User: A tryptophan stands out on one helix of this site on bis(5'-nucleosyl)-tetraphosphatase from Traorella, and the binder is a 71-residue minibinder.

Target sequence: MEKSCGIILYTNIERKRYYLLIKDERGKIGFPKGHIEKNETELECALRETWEETSIMPDINSKFYKQIQYRLPNGSIKHVVYYLGYFEKQVPTHQQGYEHFEYLLLTYQEAIRALTHDNTKKILLDAESYLNQGWHYSF

Starting binder: MKKYKNLKGYKKILKKQLGEESSEAIDRIAKSFEKMLIENGFTKEEAQEILSIESTRELNERYQEIKESKK

Backbone model:
Amino acid sequence: MEKSCGIILYTNIERKRYYLLIKDERGKIGFPKGHIEKNETELECALRETWEETSIMPDINSKFYKQIQYRLPNGSIKHVVYYLGYFEKQVPTHQQGYEHFEYLLLTYQEAIRALTHDNTKKILLDAESYLNQGWHYSF
Amino acid sequence: MKKYKNLKGYKKILKKQLGEESSEAIDRIAKSFEKMLIENGFTKEEAQEILSIESTRELNERYQEIKESKK
């Protein structure tokens, strides 16, 4: 069994919501995430991986928590956990020594089309729906 | 010499966001960020200054200021 943890990152620019996606060297587009380490909680992992991959320390939304699971070719189950986090006036970049990602700052409609995997599109829909139920004007 | 309260600013940010009193997890997260800053060229004093800030926006601004001063 493998477990990875990540954060759906969003920001607001001129009253419009944008999501930060990453594109890896294989062309796969998704949210920042990575493998959980021994003695690490899911949230610790999500915050660490997000910082390592984007240099962003977001405001975490404590009530948003979503899971994806699927079977790997070797038969084991992969679990991915996502939190939701807000960032402001931060330019994403990788930490030194980490993989160089391409960063995509996209509206919901652009992001839903760009995401490589359907299960991440479903999670993005959940995040968009969650945020639309609150205030439309975020700082 | 300024006294920094064991990463107290960032711990306050985490408590507010997480809504939990899991002080052990919050402590580990804050220490992990201190360690990552030090591994990326910040002094312990700089890391503690950054993580003493009680606002995520100001914390990130200070991080960027110190990072730029090292180029």

How do they meet?

Expert: The binder's second helix lies against the target's L43, E44, L47, R48 and that tryptophan, W51, while its first and fourth helices reach M57 and D59. All structures and binding effects here are computed, and none has been tested experimentally.

User: True or false: Q to N at position 17, in the binder's first helix, is predicted to favor binding.

Expert: True, by a wide margin. Q17 hydrogen-bonds to the target's D59 and also reaches I60 and S62. The shorter N17 keeps only D59, while the binder's E21 gains packing on L43. The shorter amide may let the neighboring loop settle better. This design becomes the parent sequence.

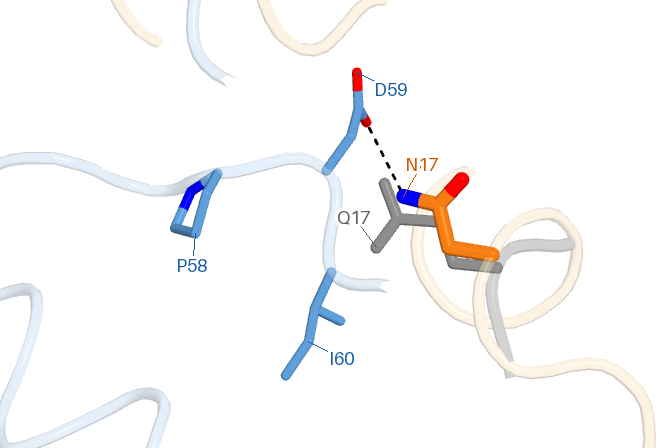
Q to N at position 17 near P58, D59 and I60, with the old side chain gray, the new one orange and target residues blue. Each close-up shows one of several predicted models, with close polar atoms joined by dashes; the description keeps to bonds found in a majority of the models.

User: Explain what M to Y at position 36, with K to R at position 67, does to binding.

Expert: The pair is predicted to impair it severely. In the parent, M36 packs against the target's R48 and W51, and K67 has no steady partner. The mutant has no reliable pose. A rigid ring may fit poorly where flexible methionine lies, though the mutations are not separated here.

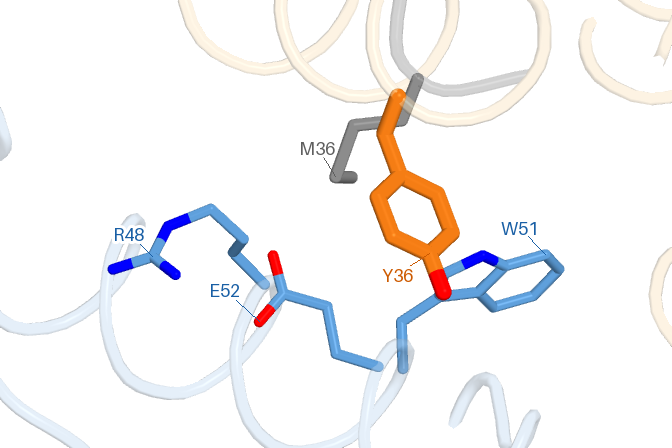
M to Y at position 36, with the target's R48, W51 and E52.

User: Classify K to R at both positions 67 and 71: enhancing, neutral or detrimental?

Expert: Neutral, as modeled. Neither lysine holds a steady target contact. R67 only grazes the target's T93, R71 finds no lasting partner, and the binder's L37 gains some packing on W51. Both swaps keep the charge near the binder's tail, which may explain the indifference. The parent stays.

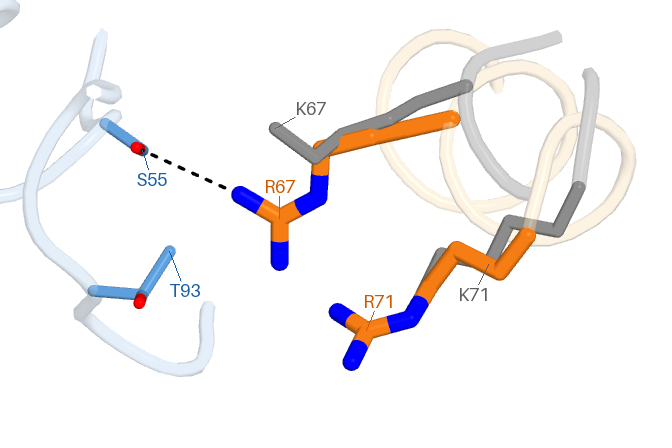
K to R at positions 67 and 71, with the target's S55 and T93.

User: Is L to N at position 18, with L to R at position 37, a neutral change?

Expert: No, it is predicted to be highly detrimental. The loop residue L18 packs on the target's L43, I60 and S62, while L37 brushes W51. With both made polar, no dependable pose emerges. Losing L18's hydrophobic contact is a plausible cause, but R37 may contribute.

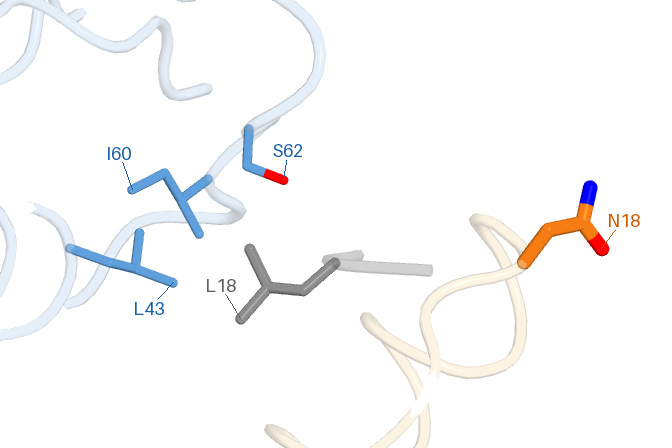
L to N at position 18, laid onto the parent's pose beside the target's L43, I60 and S62.

User: True or false: L to I at position 37, with K to R at position 67, would favor binding.

Expert: True, the predicted gain is large. I37 skims the target's W51 just as leucine does, and R67 lightly touches S55, T93 and H94. Elsewhere in the binder, Y10 and T56 gain packing on M57, N40 trades W51 packing for a hydrogen bond to Q95, and N60 loses its bond to M57's backbone. R67 brings no gain alongside R71, so I37 may matter, but it is never tried alone. Both mutations enter the parent sequence.

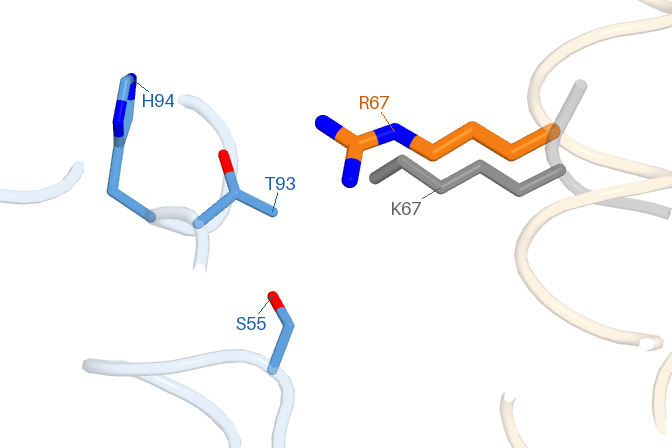
K to R at position 67, with the target's S55, T93 and H94.

User: What does M to A at position 36 do to binding?

Expert: It greatly weakens predicted binding. Methionine spans the target's R48 and W51, whereas alanine reaches only W51. The binder's I37 and N40 move in on W51, but its Y10 loses M57, I29 loses L47 and N40 loses the Q95 hydrogen bond. Together with the tyrosine design, this suggests a need for both length and flexibility.

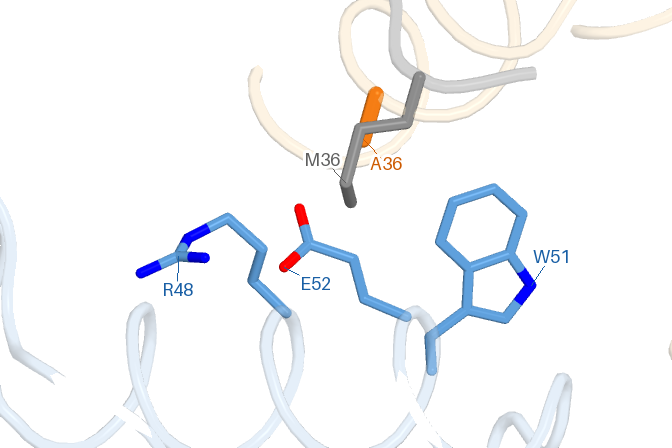
M to A at position 36, with the target's R48, W51 and E52.

User: How would you classify L to T at position 18, with Y to M at position 63?

Expert: Strongly detrimental in the prediction. The parent's L18 covers the target's L43 and I60, and its Y63, in the fourth helix, packs on W51. The mutant cannot be placed with confidence. It shrinks one hydrophobic contact and removes an aromatic one, and either could be responsible.

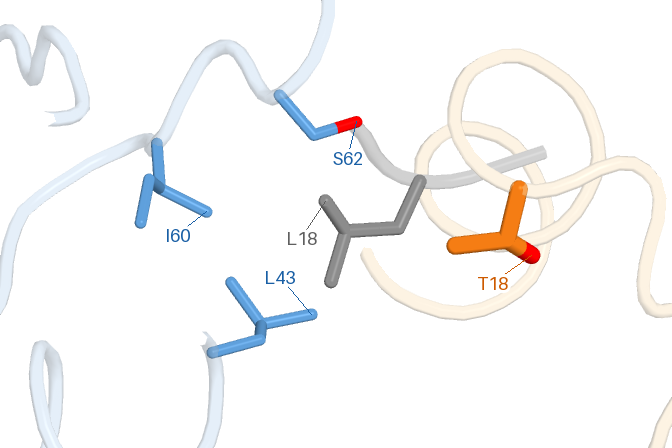
L to T at position 18, laid onto the parent's pose beside the target's L43, I60 and S62.

User: Is L to M at position 59 neutral for binding?

Expert: No, it is predicted to be detrimental. Both side chains pack on the target's M57 from the fourth helix, but the binder's Y10 loses its own contact there. Branched leucine may organize this cluster better than the more mobile methionine.

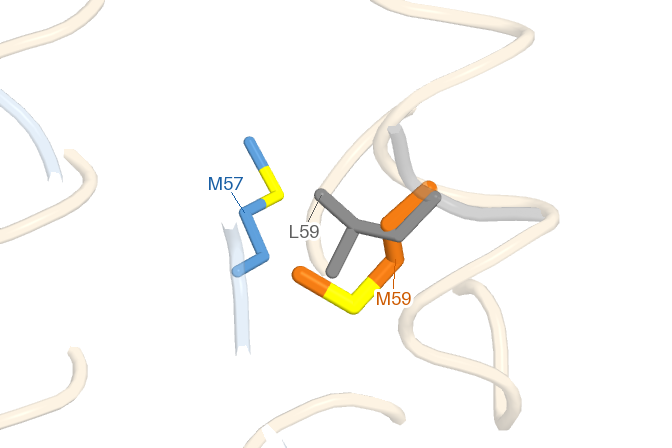
L to M at position 59, with the target's M57.

User: True or false: I to L at position 29, with R to H at position 57, would favor binding.

Expert: False; it is expected to disfavor binding heavily. I29 packs on the target's L43, E44 and L47, and leucine misses L47. H57 keeps arginine's packing on the target's E88 and K89, though it would be mostly uncharged. The binder's N40 also loses its Q95 bond, and added packing by R28 and N60 does not compensate. Shape at 29 or charge at 57 could explain the drop.

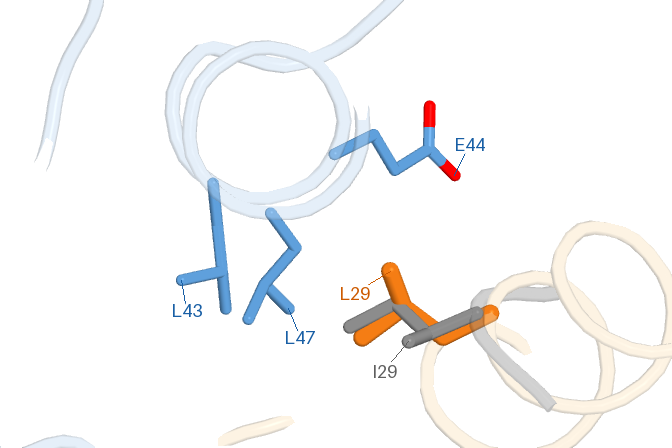
I to L at position 29, with the target's L43, E44 and L47.

User: Explain the effect of Y to N at position 10, with I to P at position 37.

Expert: Modeled binding suffers badly. Y10 rests on the target's M57 and I37 sits at the edge of W51, but the mutant has no trustworthy pose. Asparagine gives up the ring, and proline may disrupt the second helix, so the blame cannot be divided.

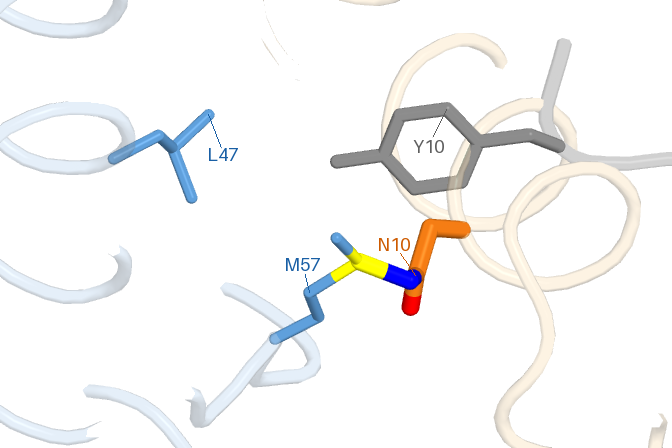
Y to N at position 10, with the target's L47 and M57.

User: Enhancing, neutral or detrimental: N to R at position 17, with L to Y at position 18?

Expert: Detrimental, with a large predicted loss. R17 leaves the target's D59 for a salt bridge with E42 and a hydrogen bond to Y65. Y18 lands on T41 instead of L43, I60 and S62, and the binder's E21 and I29 also lose L43. The larger pair seems to displace the binder, and the new polar contacts do not make up for it.

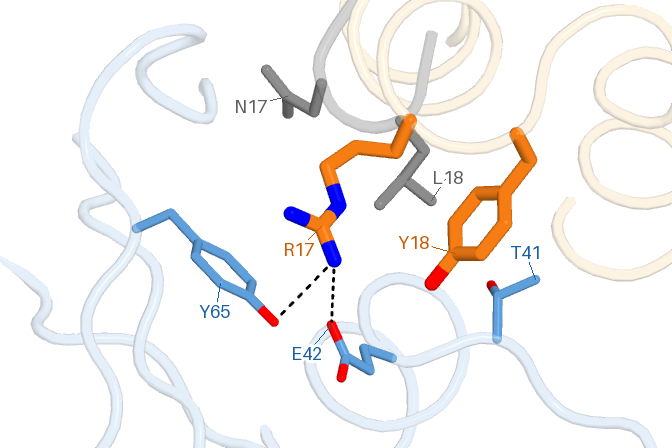
N to R at position 17 and L to Y at position 18, with the parent laid onto the new pose near the target's T41, E42 and Y65.

User: Is R to I at position 57, with L to Q at position 59, a neutral change?

Expert: No, the prediction is much worse. The parent's R57 lies along the target's E88 and K89, and its L59 against M57. The mutant's placement is uncertain. The pair would put a hydrophobic group beside charges and a polar one beside methionine, so either may be mismatched.

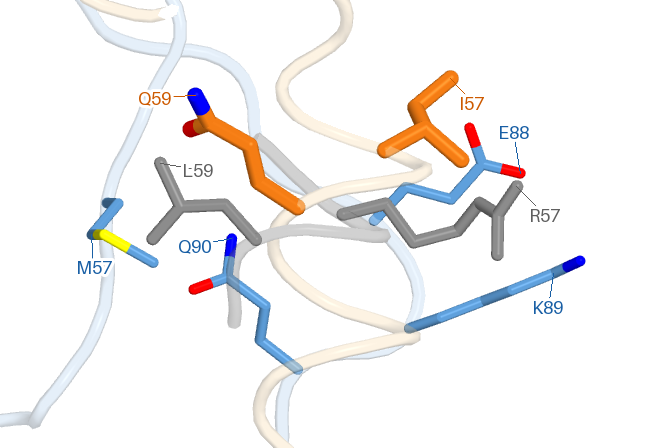
R to I at position 57 and L to Q at position 59, with the target's M57, E88, K89 and Q90.

User: True or false: R to Y at position 28, with N to F at position 60, would favor binding.

Expert: False; predicted binding falls sharply. R28 forms a salt bridge with the target's E44 and hydrogen-bonds to N39's backbone. N60 bonds to the target's Q90 and S55's backbone. Tyrosine lacks the charge, phenylalanine cannot make those bonds, and no convincing pose remains.

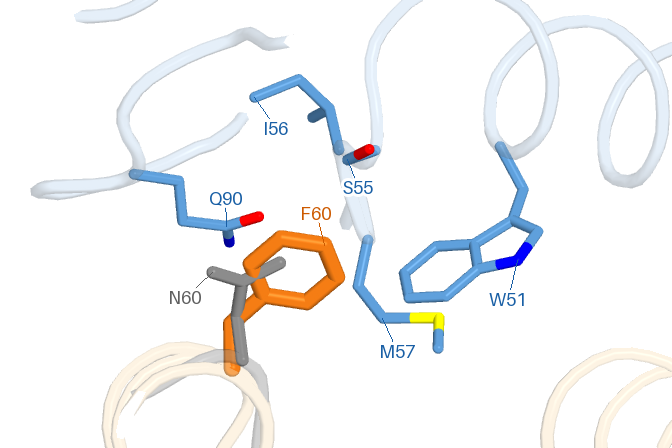
N to F at position 60, laid onto the parent's pose near the target's W51, S55, I56, M57 and Q90.

User: What does N to L at position 60 do on its own?

Expert: It severely impairs predicted binding, again without a credible pose. Leucine is close to asparagine in size but cannot hydrogen-bond to the target's S55 or Q90. This single mutation suggests that the polar amide is what matters.

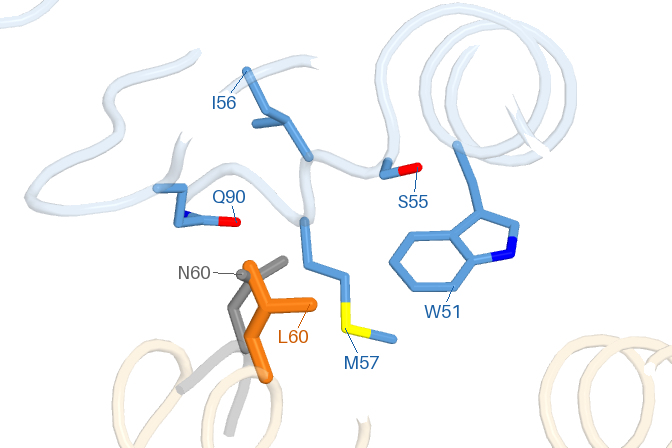
N to L at position 60, with the target's W51, S55, I56, M57 and Q90.

User: Classify Y to W at position 10, with R to Q at position 28.

Expert: Highly detrimental, as computed. W10 still packs on the target's M57, but Q28 only brushes E44, losing the salt bridge and the N39 bond. The binder shifts, with L18 losing I60, E21 losing L43 and I29 losing L47, despite new contacts from N40 and T56. The lost charge or the larger ring could drive this.

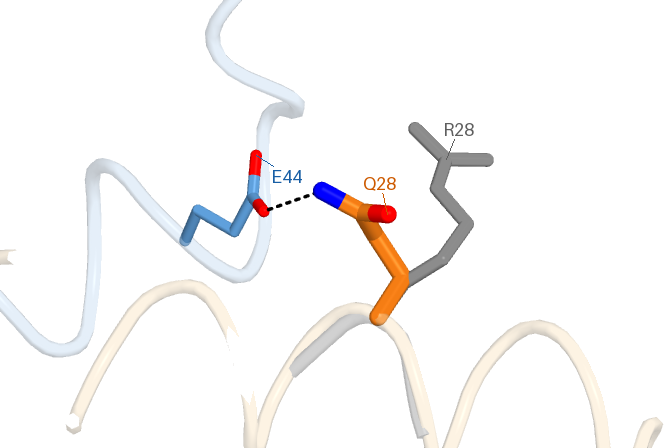
R to Q at position 28, with the parent laid onto the new pose beside the target's E44.

User: Is E to M at position 21 neutral?

Expert: No, it lowers predicted binding. Both residues pack on the target's L43 from the binder's loop, and the distant N40 loses its hydrogen bond to the target's Q95. These contacts do not clearly explain the loss.

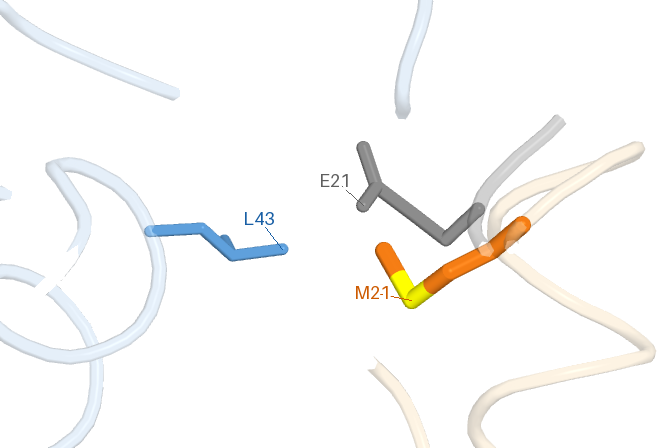
E to M at position 21, with the target's L43.

User: True or false: T to L at position 56 would favor binding.

Expert: False; it would strongly disfavor it in the model. T56 packs on the target's M57 and D59 and hydrogen-bonds to D59. Leucine adds packing on P58 but forfeits that bond, while the binder's N17, R28 and I29 each lose a contact. A small hydroxyl probably suits the aspartate better than hydrophobic bulk.

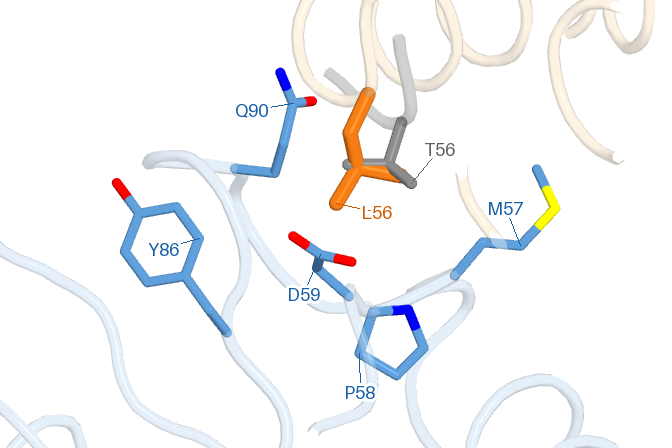
T to L at position 56, with the target's M57, P58, D59, Y86 and Q90.

User: Which design comes out best overall?

Expert: The one carrying Q to N at position 17, L to I at position 37 and K to R at position 67. It has a confidently modeled interface and is predicted to bind far better than the start.

Final binder: MKKYKNLKGYKKILKKNLGEESSEAIDRIAKSFEKMIIENGFTKEEAQEILSIESTRELNERYQEIRESKK

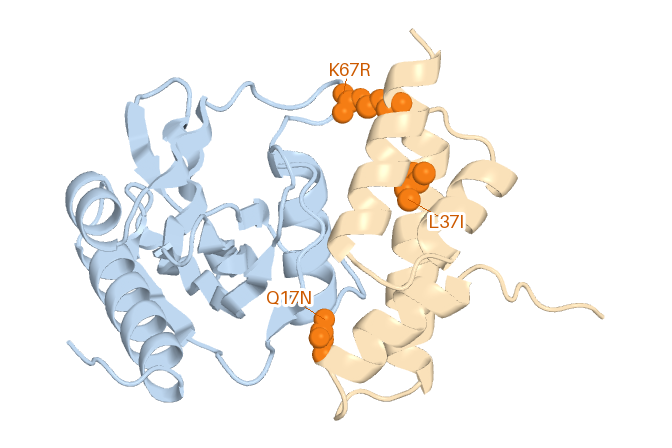
The final complex, with the target pale blue, the binder pale orange and the side chains that differ from the start as orange spheres.

User: What does this target want from a binder?

Expert: The predictions favor closely fitted hydrophobic side chains over the target's L43, L47, W51, M57 and I60. The binder supplies L18, I29, a long, flexible M36, a branched L59, and aromatic rings at 10, 33 and 63, although F33 is never varied.

Around that patch, they favor polar partners: N17 and T56 for the target's D59, N60 for its S55 backbone and Q90, and R28 for its E44. I37 and R67 help as a pair at the rim.

The models argue against hydrophobic replacements at binder positions 21, 56 and 60, against alanine at 36, and against methionine at 59. Replacing L18, I29, R28 or R57 also looks risky, though that evidence comes only from paired mutations.